Side-chain changes in a minibinder against bacterioferritin

The binder covered a helical surface of bacterioferritin, the bacterial iron-storage protein, where leucine, isoleucine and tyrosine side chains lay among small polar residues and charged glutamates and lysines. Every structure and outcome described here was computed, and none was measured.

Target sequence: MLNINEKQVCEILDKIIAHELAGVSRYTHYALTVYGLERLSLVGYFKTHATESLDHALKAGELMTGLNGHPTIKVADIKETNKHDLASIIAESIEHETKAAEMYHQLLEAVKDKSVYLEDYARTMIGSEEQHVLEMRKIAKKA

Starting binder sequence: QTLEDIFDKAKKNIKKPENEDEAEAFFKDTLKQLEDYAEKNKNDPDFMAKFGVSAGDTDPGMKLLMRVTAYIVMVMDELIALWRKAQAER

The 90-residue binder met this surface mainly through its fourth helix, with its second helix alongside. Each round was made from the best design so far and compared with it. Residues belong to the binder unless marked as the target's.

Round 1 tried p.Met66Asp/p.Arg84Ala in the fourth helix. Met66 had rested against target Thr48, His49, Glu52 and His132, and Arg84 had formed a salt bridge with target Glu38. The pair was predicted to be severely damaging. The variant could not be placed reliably on the target. An acid near target Glu52 and the removal of the salt bridge were both plausible causes.

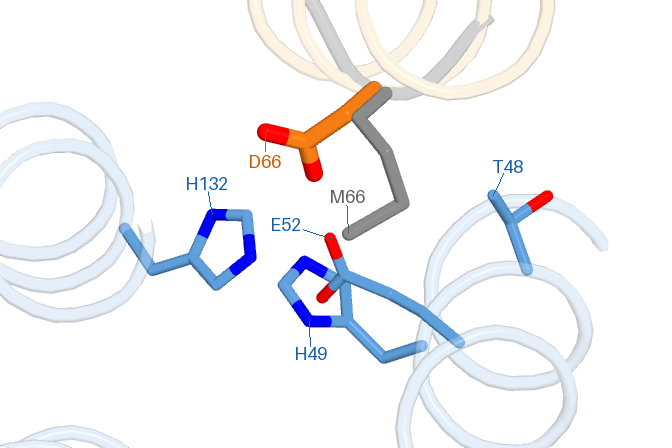
The p.Met66Asp change on the earlier design's pose, with the old side chain gray, the new one orange, and target Thr48, His49, Glu52 and His132 blue. Only one of the repeated predictions is pictured each time, with dashes for its possible hydrogen bonds; a bond that most other predictions lack is treated as absent in the text.

Round 2 made p.Ile80Leu, at a fourth-helix position touching target Leu37 and Glu38. The variant was far inferior by the score. Leucine reached the same residues, and Glu24 gained contact with target Leu37, so the contacts did not explain the result.

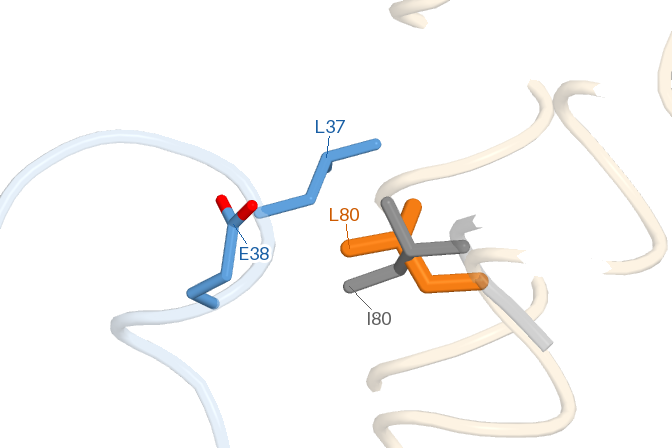
The p.Ile80Leu change beside target Leu37 and Glu38.

In round 3, p.Met76His replaced a fourth-helix methionine that lay against target Ser41. This was predicted to destabilize the complex greatly, and no dependable binding arrangement emerged. A rigid, polar ring may have fitted poorly where a flexible chain had been.

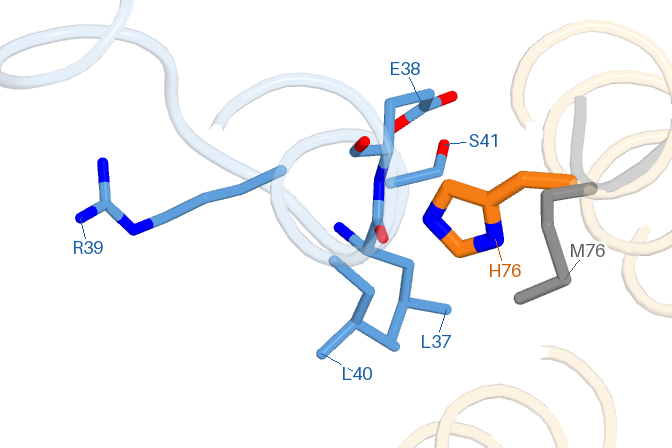
The p.Met76His change on the earlier design's pose, with target residues Leu37 through Ser41.

Round 4 introduced p.Asp77Leu in the fourth helix, where the aspartate had sat near the similarly charged target Glu38. The change was predicted to boost binding and was carried forward. Leu77 packed against target Glu38, Leu86 and Lys142, probably replacing charge repulsion with useful nonpolar contact.

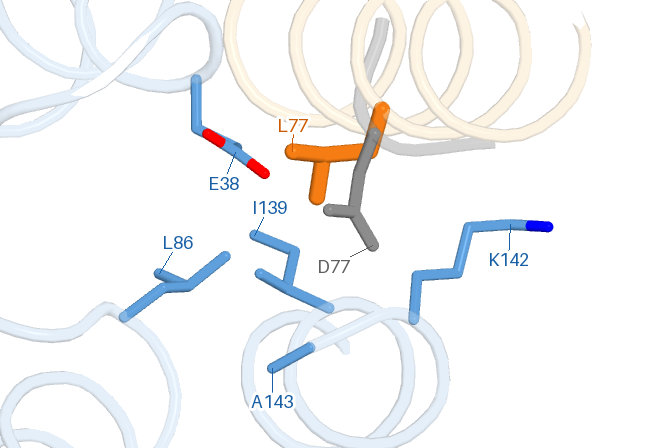
The p.Asp77Leu change among target Glu38, Leu86 and Lys142.

Round 5 combined p.Lys28Leu/p.Thr69Gly/p.Val73Met. Lys28, in the second helix, had touched target Leu40. In the fourth, Thr69 had met target Tyr45, and Val73 had nestled among target Ser41, Leu42, Tyr45 and Ile139. The set was predicted to diminish binding sharply. Leu28 and Met73 kept those partners, but Gly69 only grazed the tyrosine, and Leu31 lost target Leu40 and Ser41. Glycine may have loosened the helix, or the longer methionine may have held the surfaces apart.

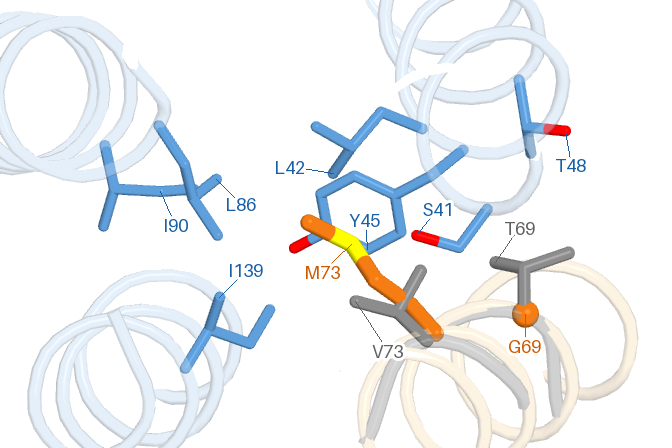
The p.Thr69Gly/p.Val73Met changes with target Ser41, Leu42, Tyr45 and Ile139.

Round 6 tried p.Lys28Ala/p.Val73Trp, replacing the same lysine on target Leu40 and the valine beside target Tyr45. It was inferior by the score. Trp73 hydrogen-bonded to target Ser41 and additionally reached target Phe46, Leu86 and Ile90. However, Ala28 scarcely met target Leu40, and Leu31, Met74 and Leu77 lost contacts. The large ring may have gained its reach at its neighbors' expense.

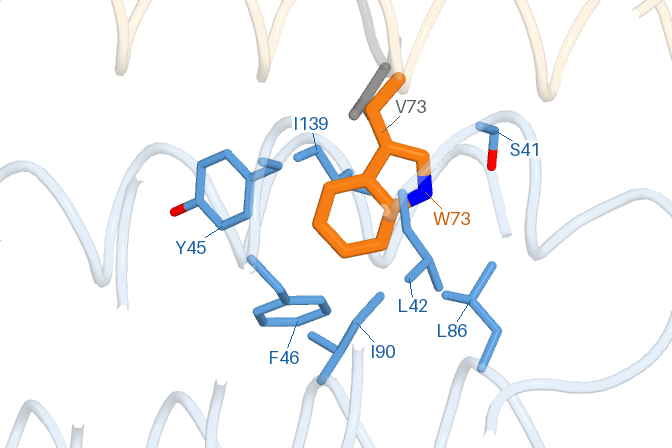
The p.Val73Trp change with target Ser41, Tyr45, Phe46, Leu86 and Ile90.

Round 7 made p.Phe27Leu/p.Thr69His. Phe27, in the second helix, had leaned on target Leu37, and Thr69 on target Tyr45. The pair was predicted to be advantageous and joined Leu77 in the best design so far. Leu27 touched both target Leu37 and Leu40, while His69 lay against target Gly44, Tyr45 and Thr48 and hydrogen-bonded to that threonine. Either the leucine packing or the new polar bond could have accounted for the gain.

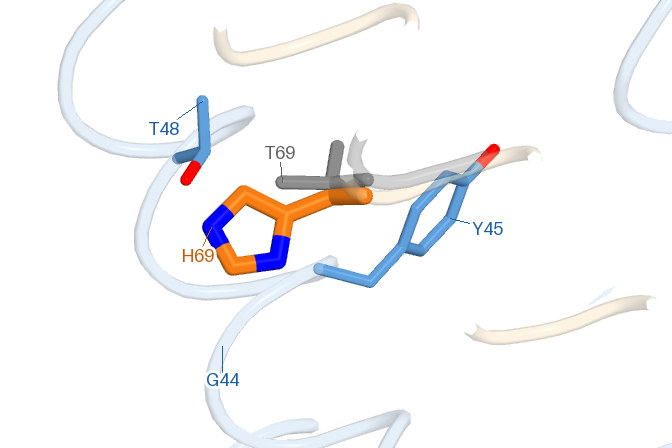
The p.Thr69His change facing target Gly44, Tyr45 and Thr48.

In round 8, p.Val73Ile/p.Leu77Glu altered the valine beside target Tyr45 and the leucine touching target Glu38, Leu86 and Lys142. The result was predicted to be strongly destabilizing for the complex. Ile73 kept the valine's partners, whereas Glu77 put a negative charge back beside target Glu38. Renewed repulsion was the likely reason, in line with round 4, although the isoleucine was not tested alone.

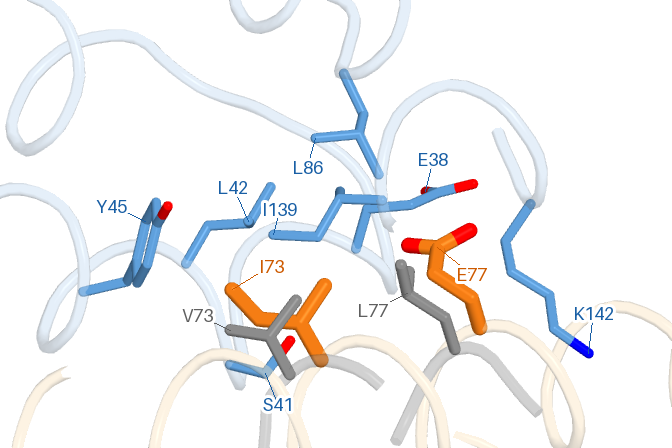
The p.Val73Ile/p.Leu77Glu changes with target Glu38, Tyr45, Leu86 and Lys142.

Round 9 tested p.Glu24Arg/p.Leu27Tyr/p.Met74Arg. In the second helix, Glu24 had touched target Leu37, and Leu27 target Leu37 and Leu40. Met74, in the fourth, had covered target Lys138, Ile139 and Lys142. These changes were predicted to diminish binding. Arg24 and Tyr27 still met target Leu37, but Trp83 no longer did, and Tyr27 and Met76 missed target Leu40. Arg74 lay near the positive target Lys138. Poorer leucine packing or an uncompensated charge may have been responsible.

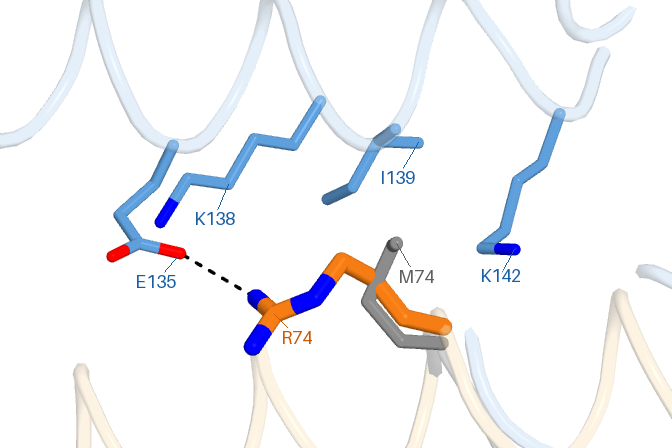
The p.Met74Arg change with target Glu135, Lys138, Ile139 and Lys142.

Round 10 made p.Glu24Val/p.Ala70Leu/p.Ile80Val. Glu24 had contacted target Leu37, Ala70 in the fourth helix had brushed target Tyr45 and Glu135, and Ile80 had met target Leu37 and Glu38. The combination was predicted to be damaging. Leu70 packed against target Glu135 and Ile139, but Val24 made only glancing contact and Val80 lost target Glu38. Those losses perhaps outweighed the added packing.

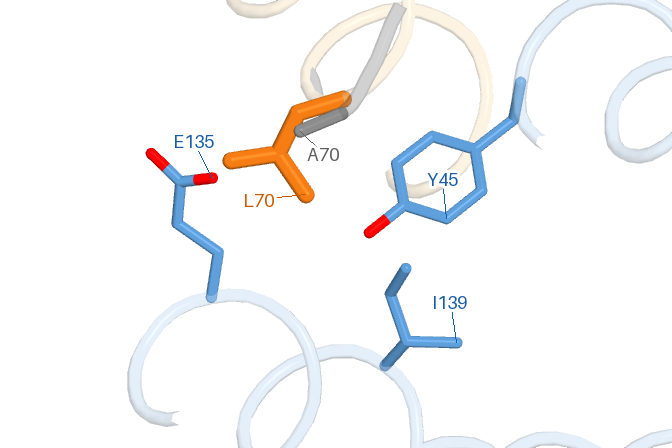
The p.Ala70Leu change near target Tyr45, Glu135 and Ile139.

Round 11 paired p.Met74Trp/p.Leu77Val. The methionine had lain over target Lys138, Ile139 and Lys142, and the leucine against target Glu38, Leu86 and Lys142. By the score, this variant was inferior. Trp74 reached no new partner and Val77 fell short of target Glu38, suggesting that the smaller side chain filled its site less well.

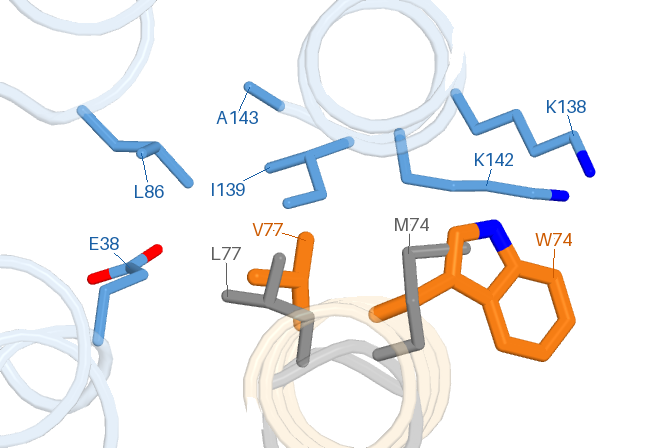
The p.Met74Trp/p.Leu77Val changes with target Glu38, Leu86, Lys138 and Lys142.

Round 12 tried p.Arg67Phe/p.Ile72Thr in the fourth helix. Arg67 had hydrogen-bonded to target Gln131, while Ile72 had only skimmed target Ser41. The pair was predicted to be highly damaging, and the binder's placement became uncertain. Phenylalanine could not supply that hydrogen bond, and threonine may have weakened the binder's own packing.

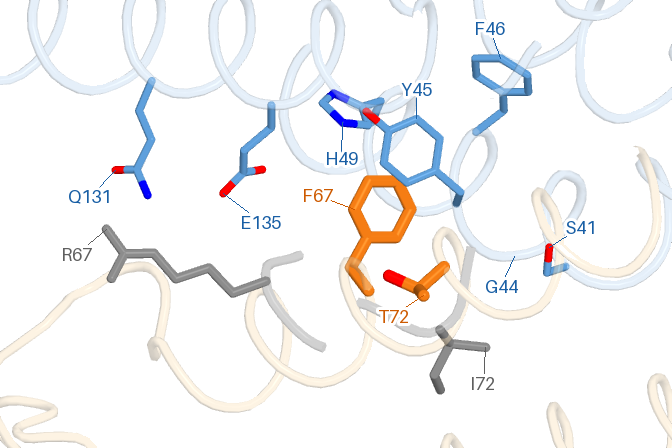
The p.Arg67Phe/p.Ile72Thr changes on the earlier design's pose, with target Ser41, Tyr45 and Gln131.

Round 13 combined p.Glu20Arg/p.Leu31Ala/p.Leu65Ile. In the second helix, Glu20 had touched target Leu37, and Leu31 target Leu40 and Ser41. Leu65, in the fourth, had met target Thr48. The set was predicted to diminish binding greatly. Arg20 and Ile65 kept their partners, but Ala31 had no consistent contact, and His69 lost its hydrogen bond to target Thr48. Both losses plausibly contributed.

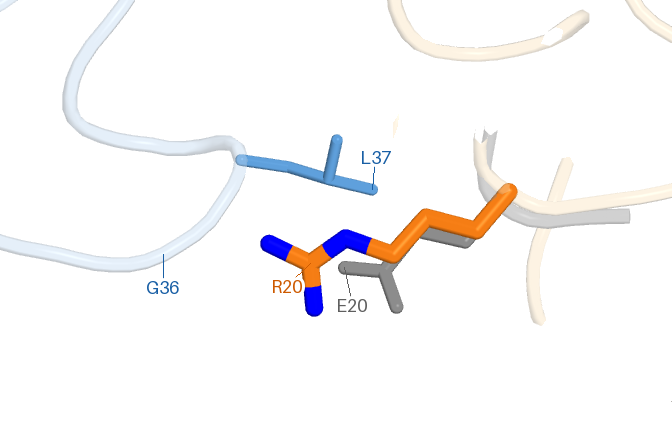
The p.Glu20Arg change beside target Gly36 and Leu37.

Round 14 made p.Ala70Leu/p.Glu78Asp/p.Arg84Leu along the fourth helix. Ala70 had lightly touched target Tyr45 and Glu135, while Glu78 and Arg84 had formed salt bridges with target Lys142 and Glu38, respectively. The variant was far inferior by the score. Its position on the target was too uncertain to assign contacts, but shortening one charged side chain and removing the other may have cost both bridges.

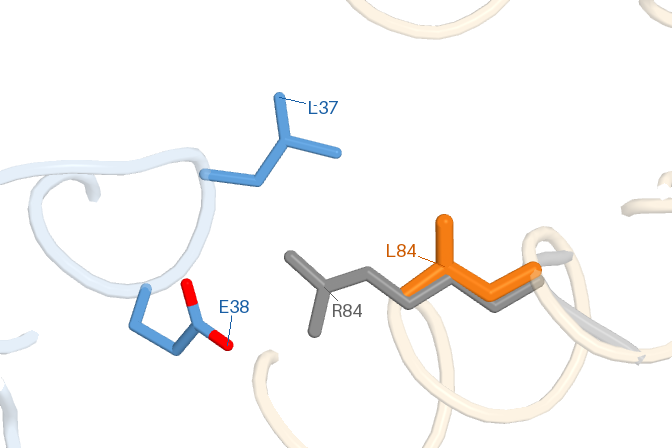
The p.Arg84Leu change on the earlier design's pose, with target Leu37 and Glu38.

Round 15 tested p.Pro17Lys/p.His69Gln/p.Met74Arg. Pro17, in a loop, had made no lasting target contact. His69 had met target Gly44, Tyr45 and Thr48, and Met74 target Lys138, Ile139 and Lys142. The set was predicted to stabilize the complex, and all three changes were kept. Lys17 also lacked a regular partner. Gln69 preserved the hydrogen bond to target Thr48 and added one to the backbone of target Gly44. Arg74 was again near target Lys138 but, unlike in round 9, formed a salt bridge with target Glu135. These polar bonds probably helped, though no change was isolated.

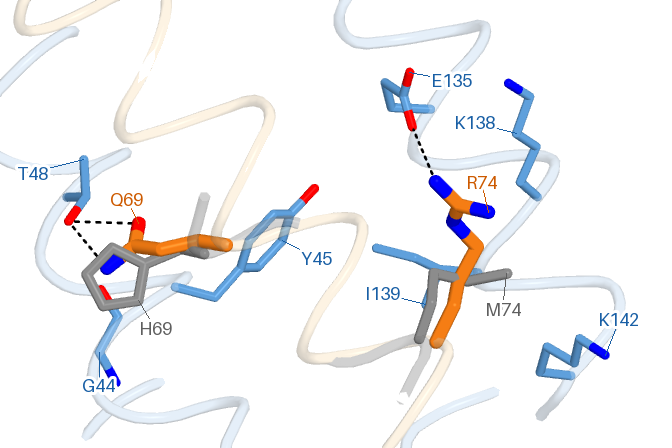
The p.His69Gln/p.Met74Arg changes with target Gly44, Thr48, Glu135 and Lys138.

In round 16, p.Glu20Val replaced the second-helix glutamate resting on target Leu37. It was predicted to destabilize the complex severely. Val20 made no sustained contact, Leu27 lost target Leu37, Leu31 lost target Ser41, and Gln69 lost its bond to target Gly44. The short, branched valine, which suits helices less well, may have shifted how the second helix sat.

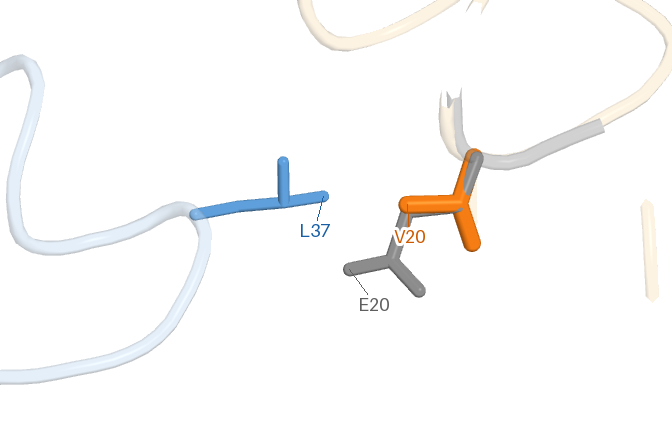
The p.Glu20Val change next to target Leu37.

The best design overall came from round 15. It carried p.Pro17Lys/p.Phe27Leu/p.Thr69Gln/p.Met74Arg/p.Asp77Leu, was far superior to the start by the score, and had a confidently predicted interface.

Final binder sequence: QTLEDIFDKAKKNIKKKENEDEAEAFLKDTLKQLEDYAEKNKNDPDFMAKFGVSAGDTDPGMKLLMRVQAYIVRVMLELIALWRKAQAER

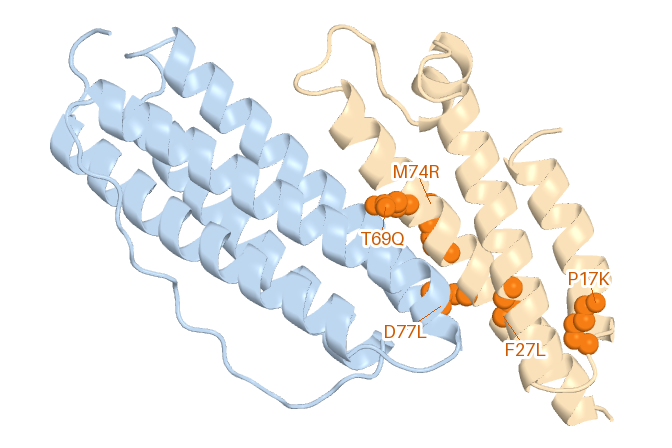
The whole final complex, with the target pale blue, the binder pale orange, and side chains that differ from the start as orange spheres.

Against this target, the predictions favored a fourth helix with nonpolar side chains of closely matched shape: Met66, Val73, Met76, Leu77 and Ile80. Single changes gave the clearest evidence, favoring methionine over histidine at 76, leucine over aspartate at 77 and isoleucine over leucine at 80. On the second helix, they favored Glu20 over valine, while combined changes pointed to Leu27, Lys28 and Leu31 for covering target Leu37, Leu40 and Ser41.

Around that packing, the favored designs offered polar partners, although this evidence also came from combined changes. Gln69 hydrogen-bonded to target Gly44 and Thr48, Arg67 met target Gln131, and Glu78 and Arg84 paired with target Lys142 and Glu38. Arg74 accompanied a gain only when it reached target Glu135. The predictions argued against an acid at position 77, and against combinations that enlarged Val73, cut contacting residues down to alanine or glycine, or removed salt-bridge partners.